User: What is the target, and where does the minibinder sit on it?

Target sequence: MPNVFAQYTEKQPFGSESCGAFSLAALINARNAGPLNSPTGSNIYSEVIHKQSSLPVGYPPLFKGSDPRSLPSTLVALGIARGFACAQVTHTSAVPAALAPLIPAEITLIGTTASVQEKETYKLQDLLGSNGYYLALVDEGNHWIAIVRDASGLYAYDPANGSSGTATVTDNDITGAVSHTFSGVLIHFAA

Starting binder: HLSRRERRIARALRYYRRFVRYARRALRRGQSFGPFGSGPDDEAAFRELLEFFEQYILDLLREQ

The two are predicted to dock like this:
């Protein structure tokens, strides 16, 4: 099959922080070989809102309320709940300094639900080298996209506009059907 | 071999050090704080993150 995202054209509501949820929904739909929205991005976002309502007291409001940003630990948990296995979260030196304080707490929240690695020196192309389903934090930590590597190639989906297609990785730049810069957090669900 | 607690503290301090170095430069120059921007509401959100992380470190130190 060519672009595994070809029939998945949902886009997040303009101005919303639901990009992680829509990206995860795209991976679930790609994995199930079904082109139809089961779940929709909005279905997954309701689960993000609910799960993050239980964050510890004092957690930043950016991750709470009715329009929270998605935490990597939340996306991992929801992906596993939807049938993904063998999750790995990679934190690299590209993590924005402004978000660095969250990484230790995120590792604790992930716990044993996924393996965790930290990479000071890395190549993004190598991190994306195995077949599977990926969520990549991009653009100084402001956005999430979905990526799939399979036997036919590397494909990306951007929830901001619903676009998808072949992706090319050069250093931290993910280009082609999308145009984003990797921001140091990568979730990998094995194929 | 560091204990599990010592490894958690060491990790937290590595990320805190990166953040503090960046934050000191940004505050001195009035720069944006990445995803938080540089407006008054954005700065308040950034300062809440600082307070969260400080409390997280204090809690780790108190777990003895």
């Amino acid at each position: 099959m060519p672009n595994v995202f070809a029939q998945y054209t949902e886009k997040q509501p303009f101005g919303s922080e639901s990009c992680g949820a829509f990206s995860l929904a795209a991976l679930i739909n790609a994995r199930n070989a079904g082109p139809l929205n089961s779940p929709t991005g909005s279905n997954i976002y309701s689960e993000v809102i609910h799960k993050q309502s239980s964050l510890p007291v004092g957690y930043p409001p950016l991750f709470k309320g009715s329009d929270p940003r998605s935490l990597p630990s939340t996306l991992v948990a929801l992906g596993i709940a939807r049938g993904f296995a063998c999750a790995q979260v990679t934190h690299t030196s590209a993590v924005p300094a402004a978000l660095a304080p969250l990484i230790p707490a995120e590792i604790t929240l992930i716990g044993t639900t996924a393996s965790v690695q930290e990479k000071e020196t890395y190549k993004l192309q190598d991190l994306l080298g195995s077949n599977g389903y990926y969520l990549a934090l991009v653009d100084e930590g402001n956005h999430w996209i979905a990526i799939v590597r399979d036997a036919s190639g590397l494909y990306a989906y951007d929830p901001a506009n619903g676009s998808s297609g072949t992706a090319t990785v050069t250093d931290n730049d993910i280009t082609g059907a999308v145009s984003h810069t990797f921001s140091g957090v990568l979730i990998h669900f094995a194929a | 071999h560091l204990s599990r607690r010592e490894r958690r503290i060491a990790r937290a301090l590595r990320y805190y050090r990166r953040f503090v170095r960046y934050a000191r430069r940004a505050l001195r120059r009035g720069q944006s704080f990445g995803p938080f921007g540089s407006g008054p509401d954005d700065e308040a959100a950034f300062r809440e993150l600082l307070e969260f992380f400080e409390q997280y470190i204090l809690d780790l130190l108190r777990e003895q």

Advisor: It is a peptidase C39-like domain-containing protein from Dickeya. The binder's two helices cover a largely nonpolar helical stretch, target A97 to T108, flanked by the target's G58 to L62 loop and strand residue E118. Nothing here is measured: structures and effects on binding are all model predictions.

User: Assume the binder gets Y15M, G34H and Y56W. Is binding predicted to drop?

Advisor: Yes, it is predicted to drop, so the starting binder remains the working design. Originally, binder Y15 and Y56 flank target P104 and hydrogen-bond to target E118 and T108 respectively, while loop residue G34 only grazes the target. The candidate cannot be placed reliably, and no single mutation can be blamed.

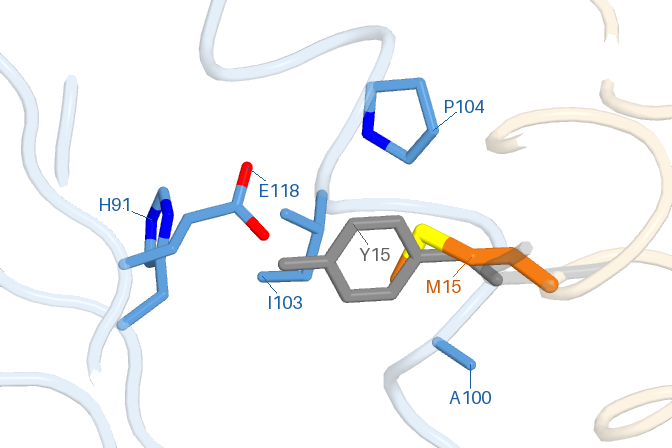
Y15M, old side chain gray and new orange, with target H91, A100, I103, P104 and E118 in blue. These views use one predicted model apiece and draw its polar contacts as dashes; only those that persist from model to model count as bonds in the text.

User: True or false: the S3T candidate is predicted to bind less tightly than the working design.

Advisor: False; predicted binding is roughly equal. Neither side chain at this loop position steadily contacts the target, and S3 stays.

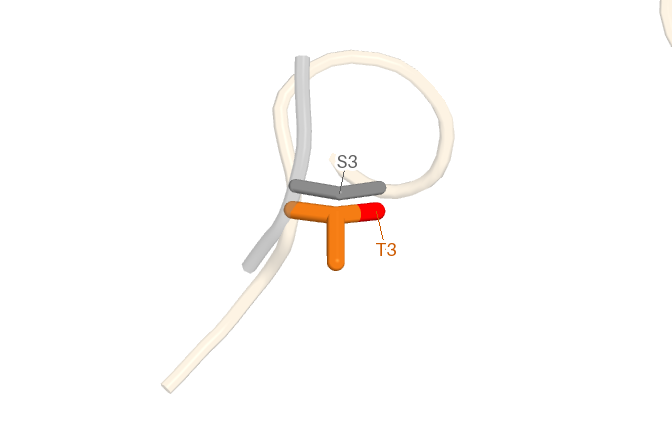
S3T, with no target residue near enough to draw.

User: True or false: with F53M, the modelled binder no longer binds as well.

Advisor: False; it is predicted to bind better, and F53M is kept. In the second helix, F53 touches target P101, whereas methionine also reaches P104, and binder F52 gains contact with P101. A flexible nonpolar chain may fit these proline rings more closely.

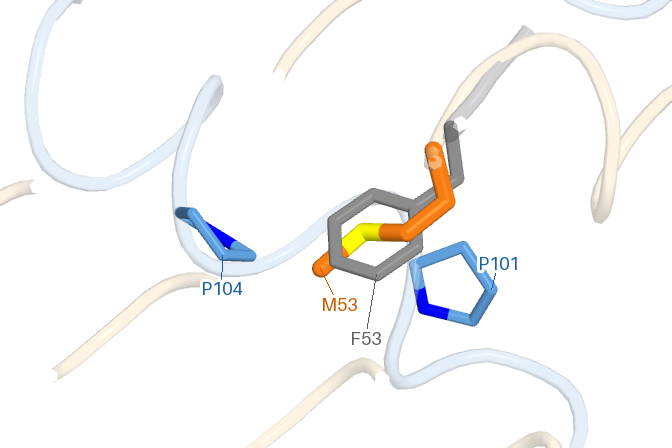
F53M beside target P101 and P104.

User: Does Y22M represent an improvement?

Advisor: No, a large predicted regression, so Y22 stays. This first-helix tyrosine rests against target A97 and A98; with methionine, no dependable binding arrangement emerges. A flat ring may cover those small alanines better.

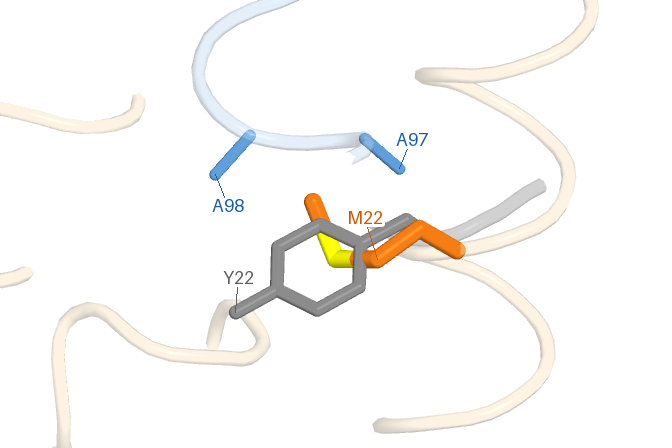
Y22M beside target A97 and A98.

User: Does Y15V outperform the working design?

Advisor: No, it is predicted to underperform badly and is dropped. From the first helix, Y15 lies against target A100, I103 and P104 and hydrogen-bonds to E118. The candidate's placement is uncertain, plausibly because valine lacks both the reach and the hydroxyl.

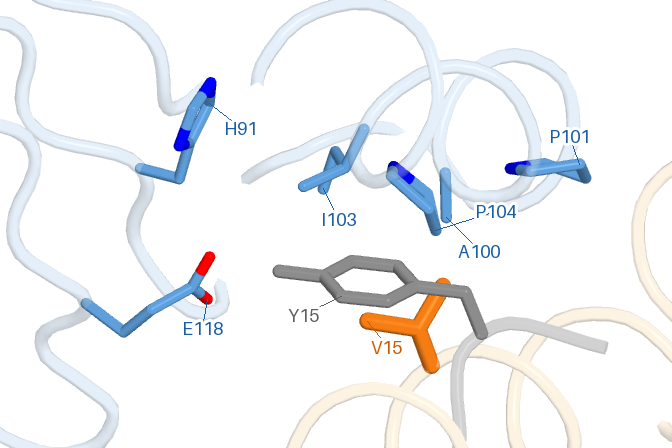
Y15V among target A100, I103, P104 and E118.

User: Briefly, how does Y56H change binding?

Advisor: It erodes predicted binding, so Y56 stays. This second-helix tyrosine touches target P104 and A105 and hydrogen-bonds to T108. Histidine retains only P104, perhaps because it is shorter, and binder R11 loses its own contact with that proline.

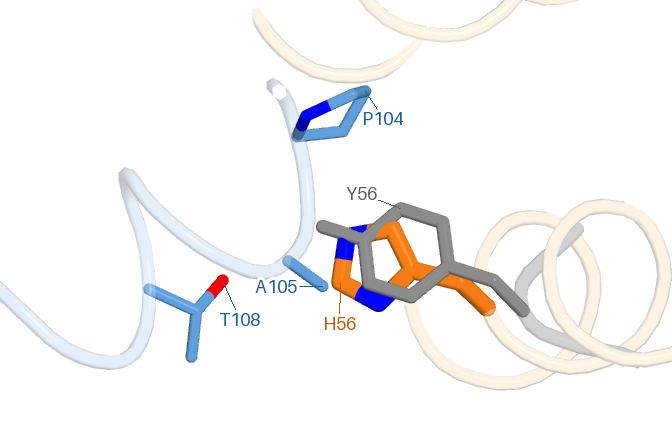
Y56H beside target P104, A105 and T108.

User: Suppose R18M, E48L and L49F go in together. Is binding predicted to drop?

Advisor: Yes, steeply, and none is kept. Binder R18 hydrogen-bonds to the backbone of target V95, which methionine's side chain cannot do. In the second helix, E48 meets target P61, and L49 nestles against P60, P101 and L102. No trustworthy complex emerges, and the three effects cannot be separated.

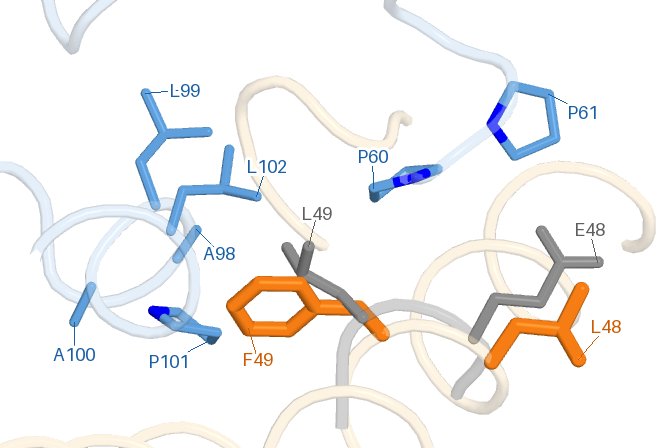
L49F and E48L laid onto the earlier design's pose, near target P60, P61, P101 and L102.

User: True or false: P35L, F36M and S38E together loosen predicted binding.

Advisor: False; it is computed to be about equal, and the working design stands. In the binder's loop, position 35 keeps target A98 but loses L99, position 36 keeps L62 and adds R69, and position 38 makes no steady contact either way. The loss and gain may cancel.

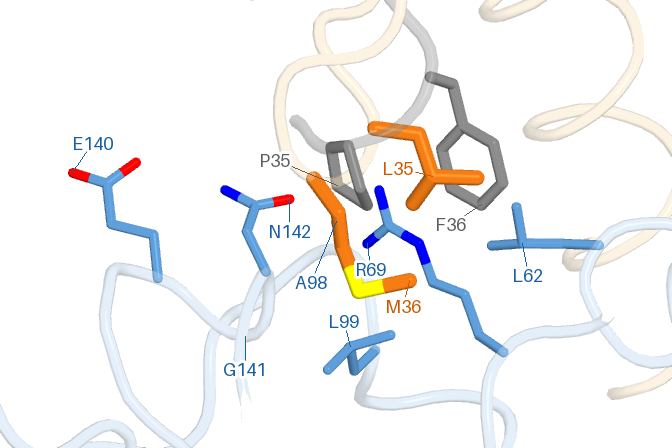
F36M and P35L, with the old binder laid onto the new pose, near target L62, R69, A98 and L99.

User: True or false: with L49F alone, the binder is no longer expected to bind as well.

Advisor: True, predicted binding is far weaker, so L49 stays. Leucine fits against target P60, P101 and L102, while the candidate finds no convincing position. Phenylalanine is also nonpolar, so its bulk or shape is the likely problem.

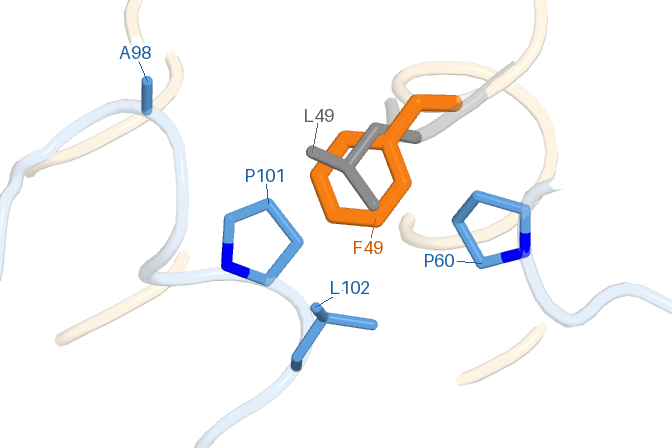
L49F laid onto the earlier design's pose, near target P60, A98, P101 and L102.

User: Are G34A, E48M and F52R an improvement?

Advisor: No, a large predicted regression, and all are discarded. Binder G34 skims target A98, E48 meets P61, and F52 spans G58, Y59, P101, L102 and A105. The new contacts are uncertain. Arginine's charge may suit that nonpolar patch poorly, though its effect is not isolated.

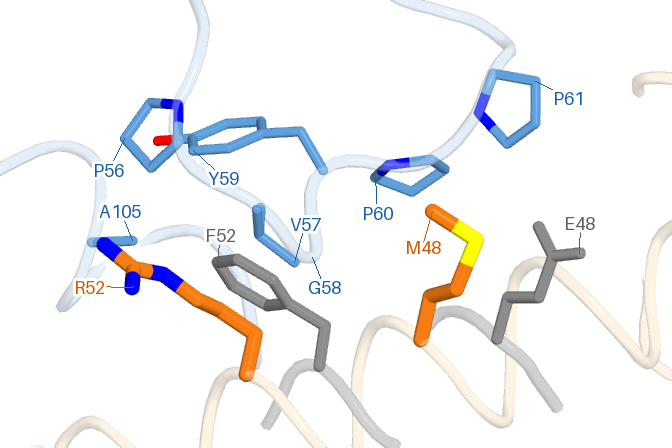
F52R and E48M near target G58, Y59, P60, P61 and A105.

User: Does a candidate with Y22H, F36M and S38E outperform the working design?

Advisor: Yes, it is predicted to, and all three carry forward. The contacts don't explain why: binder position 22 still touches target A97 and A98, 36 still touches L62, and 38 has no steady partner. Histidine preserves a ring at 22, but no mutation can take sole credit.

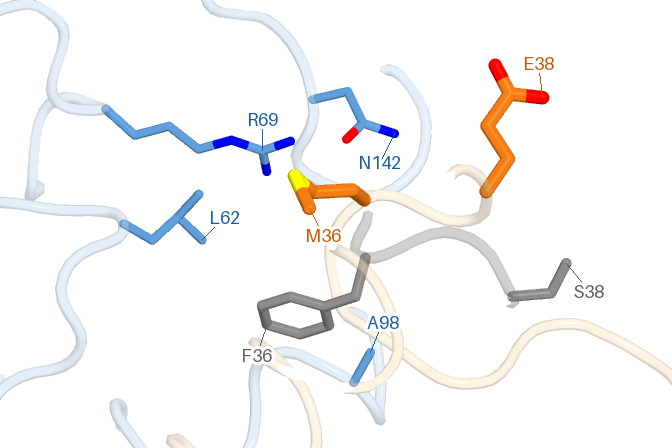
F36M and S38E near target L62, R69, A98 and N142.

User: What does L58A do?

Advisor: It sharply erodes predicted binding and is dropped. Binder L58, in the second helix, has no steady target contact, yet with alanine the complex becomes uncertain. Leucine may support the binder's own fold.

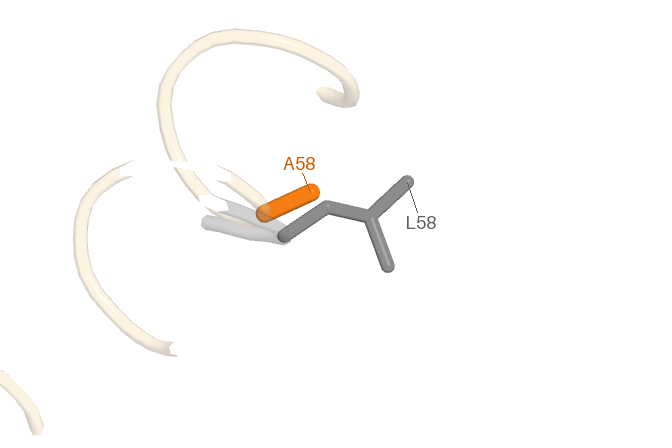
L58A laid onto the earlier design's pose, with no target residue close enough to draw.

User: Assume Y56H enters the current working design. Is binding predicted to drop?

Advisor: No, it is predicted to rise, and H56 is kept. Both rings touch target P104 and A105. Binder R8 gains a hydrogen bond to target T108, and binder Y16 gains P101 and P104, while binder R11, H22 and E48 lose P104, A98 and P61 respectively. Here Y56 already lacks its T108 hydrogen bond, so replacing it may cost less than before.

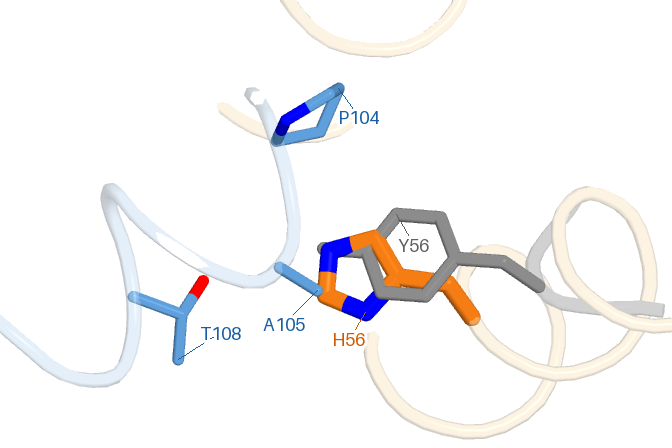
Y56H with target P104, A105 and T108.

User: True or false: a candidate with H22Y, G34K and L61E is predicted to bind less tightly.

Advisor: True, far less tightly in the prediction, so none is kept. Binder H22 touches target A97, G34 brushes A98, and second-helix L61 has no steady partner. The candidate has no reliable placement. Tyrosine is tolerated at 22 in earlier designs, so the cause is unclear.

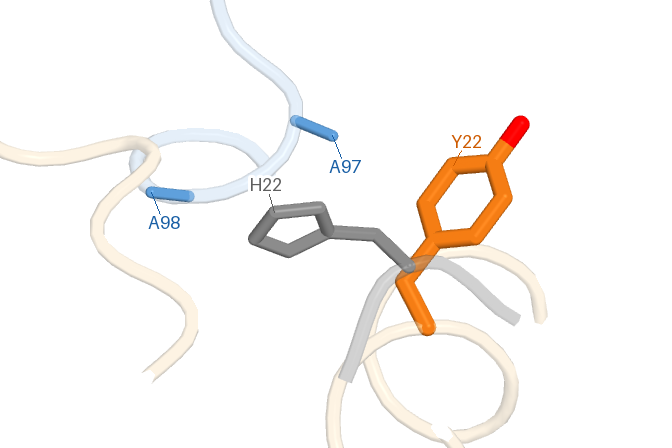
H22Y laid onto the earlier design's pose, beside target A97 and A98.

User: True or false: with Q31E, predicted binding falls short of the working design's.

Advisor: True, it is predicted to bind less well, and Q31 stays. Neither loop residue steadily contacts the target. Binder H22 regains target A98, but binder R18 loses A97 and P35 loses P60, suggesting that the new charge acts indirectly.

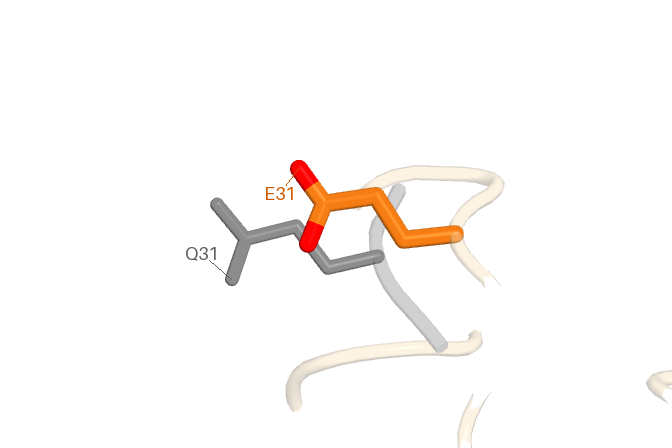
Q31E, with no target residue within drawing range.

User: Do R5N, P35L and Q55N represent an improvement?

Advisor: No, a predicted regression, and they are dropped. Binder helix positions 5 and 55 have no steady target contact before or after, while position 35 trades target P60 for A98. Proline may help shape the loop, but its role is not isolated.

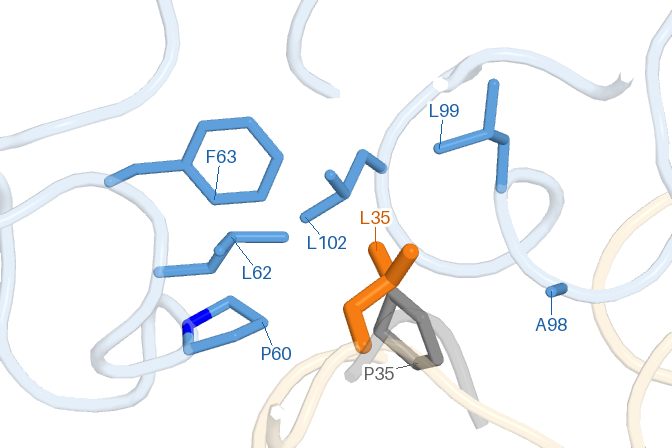
P35L near target P60, L62, A98 and L99.

User: Which design is best overall?

Advisor: The one carrying Y22H, F36M, S38E, F53M and Y56H, predicted to bind far better than the start, with a confidently modelled interface.

Its sequence: HLSRRERRIARALRYYRRFVRHARRALRRGQSFGPMGEGPDDEAAFRELLEFMEQHILDLLREQ

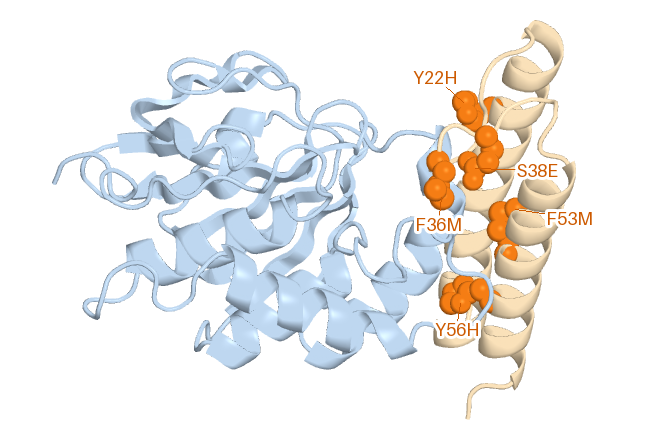
The final complex, target pale blue and binder pale orange, with side chains that differ from the start as orange spheres.

User: What does this target want from a binder?

Advisor: The predictions favor rings and nonpolar chains over target A97 to A105: binder Y15, Y16, F19, H22 and F52, with flexible M53 against target P101. Binder P35 and M36 cover the target's P60 to L62 loop. Polar groups secure the edges: binder R11 and R14 form salt bridges with target E118, Y15 hydrogen-bonds to it, and binder R18 and R8 hydrogen-bond to the target's V95 backbone and T108 respectively.

In the binder, the predictions disfavor valine at 15, methionine at 22 and phenylalanine at 49, as well as alanine at 58 and glutamate at 31, positions without steady target contact. Histidine at 56 is favored only once Y22H, F36M and S38E are present, so a mutation is best judged in the design that will carry it.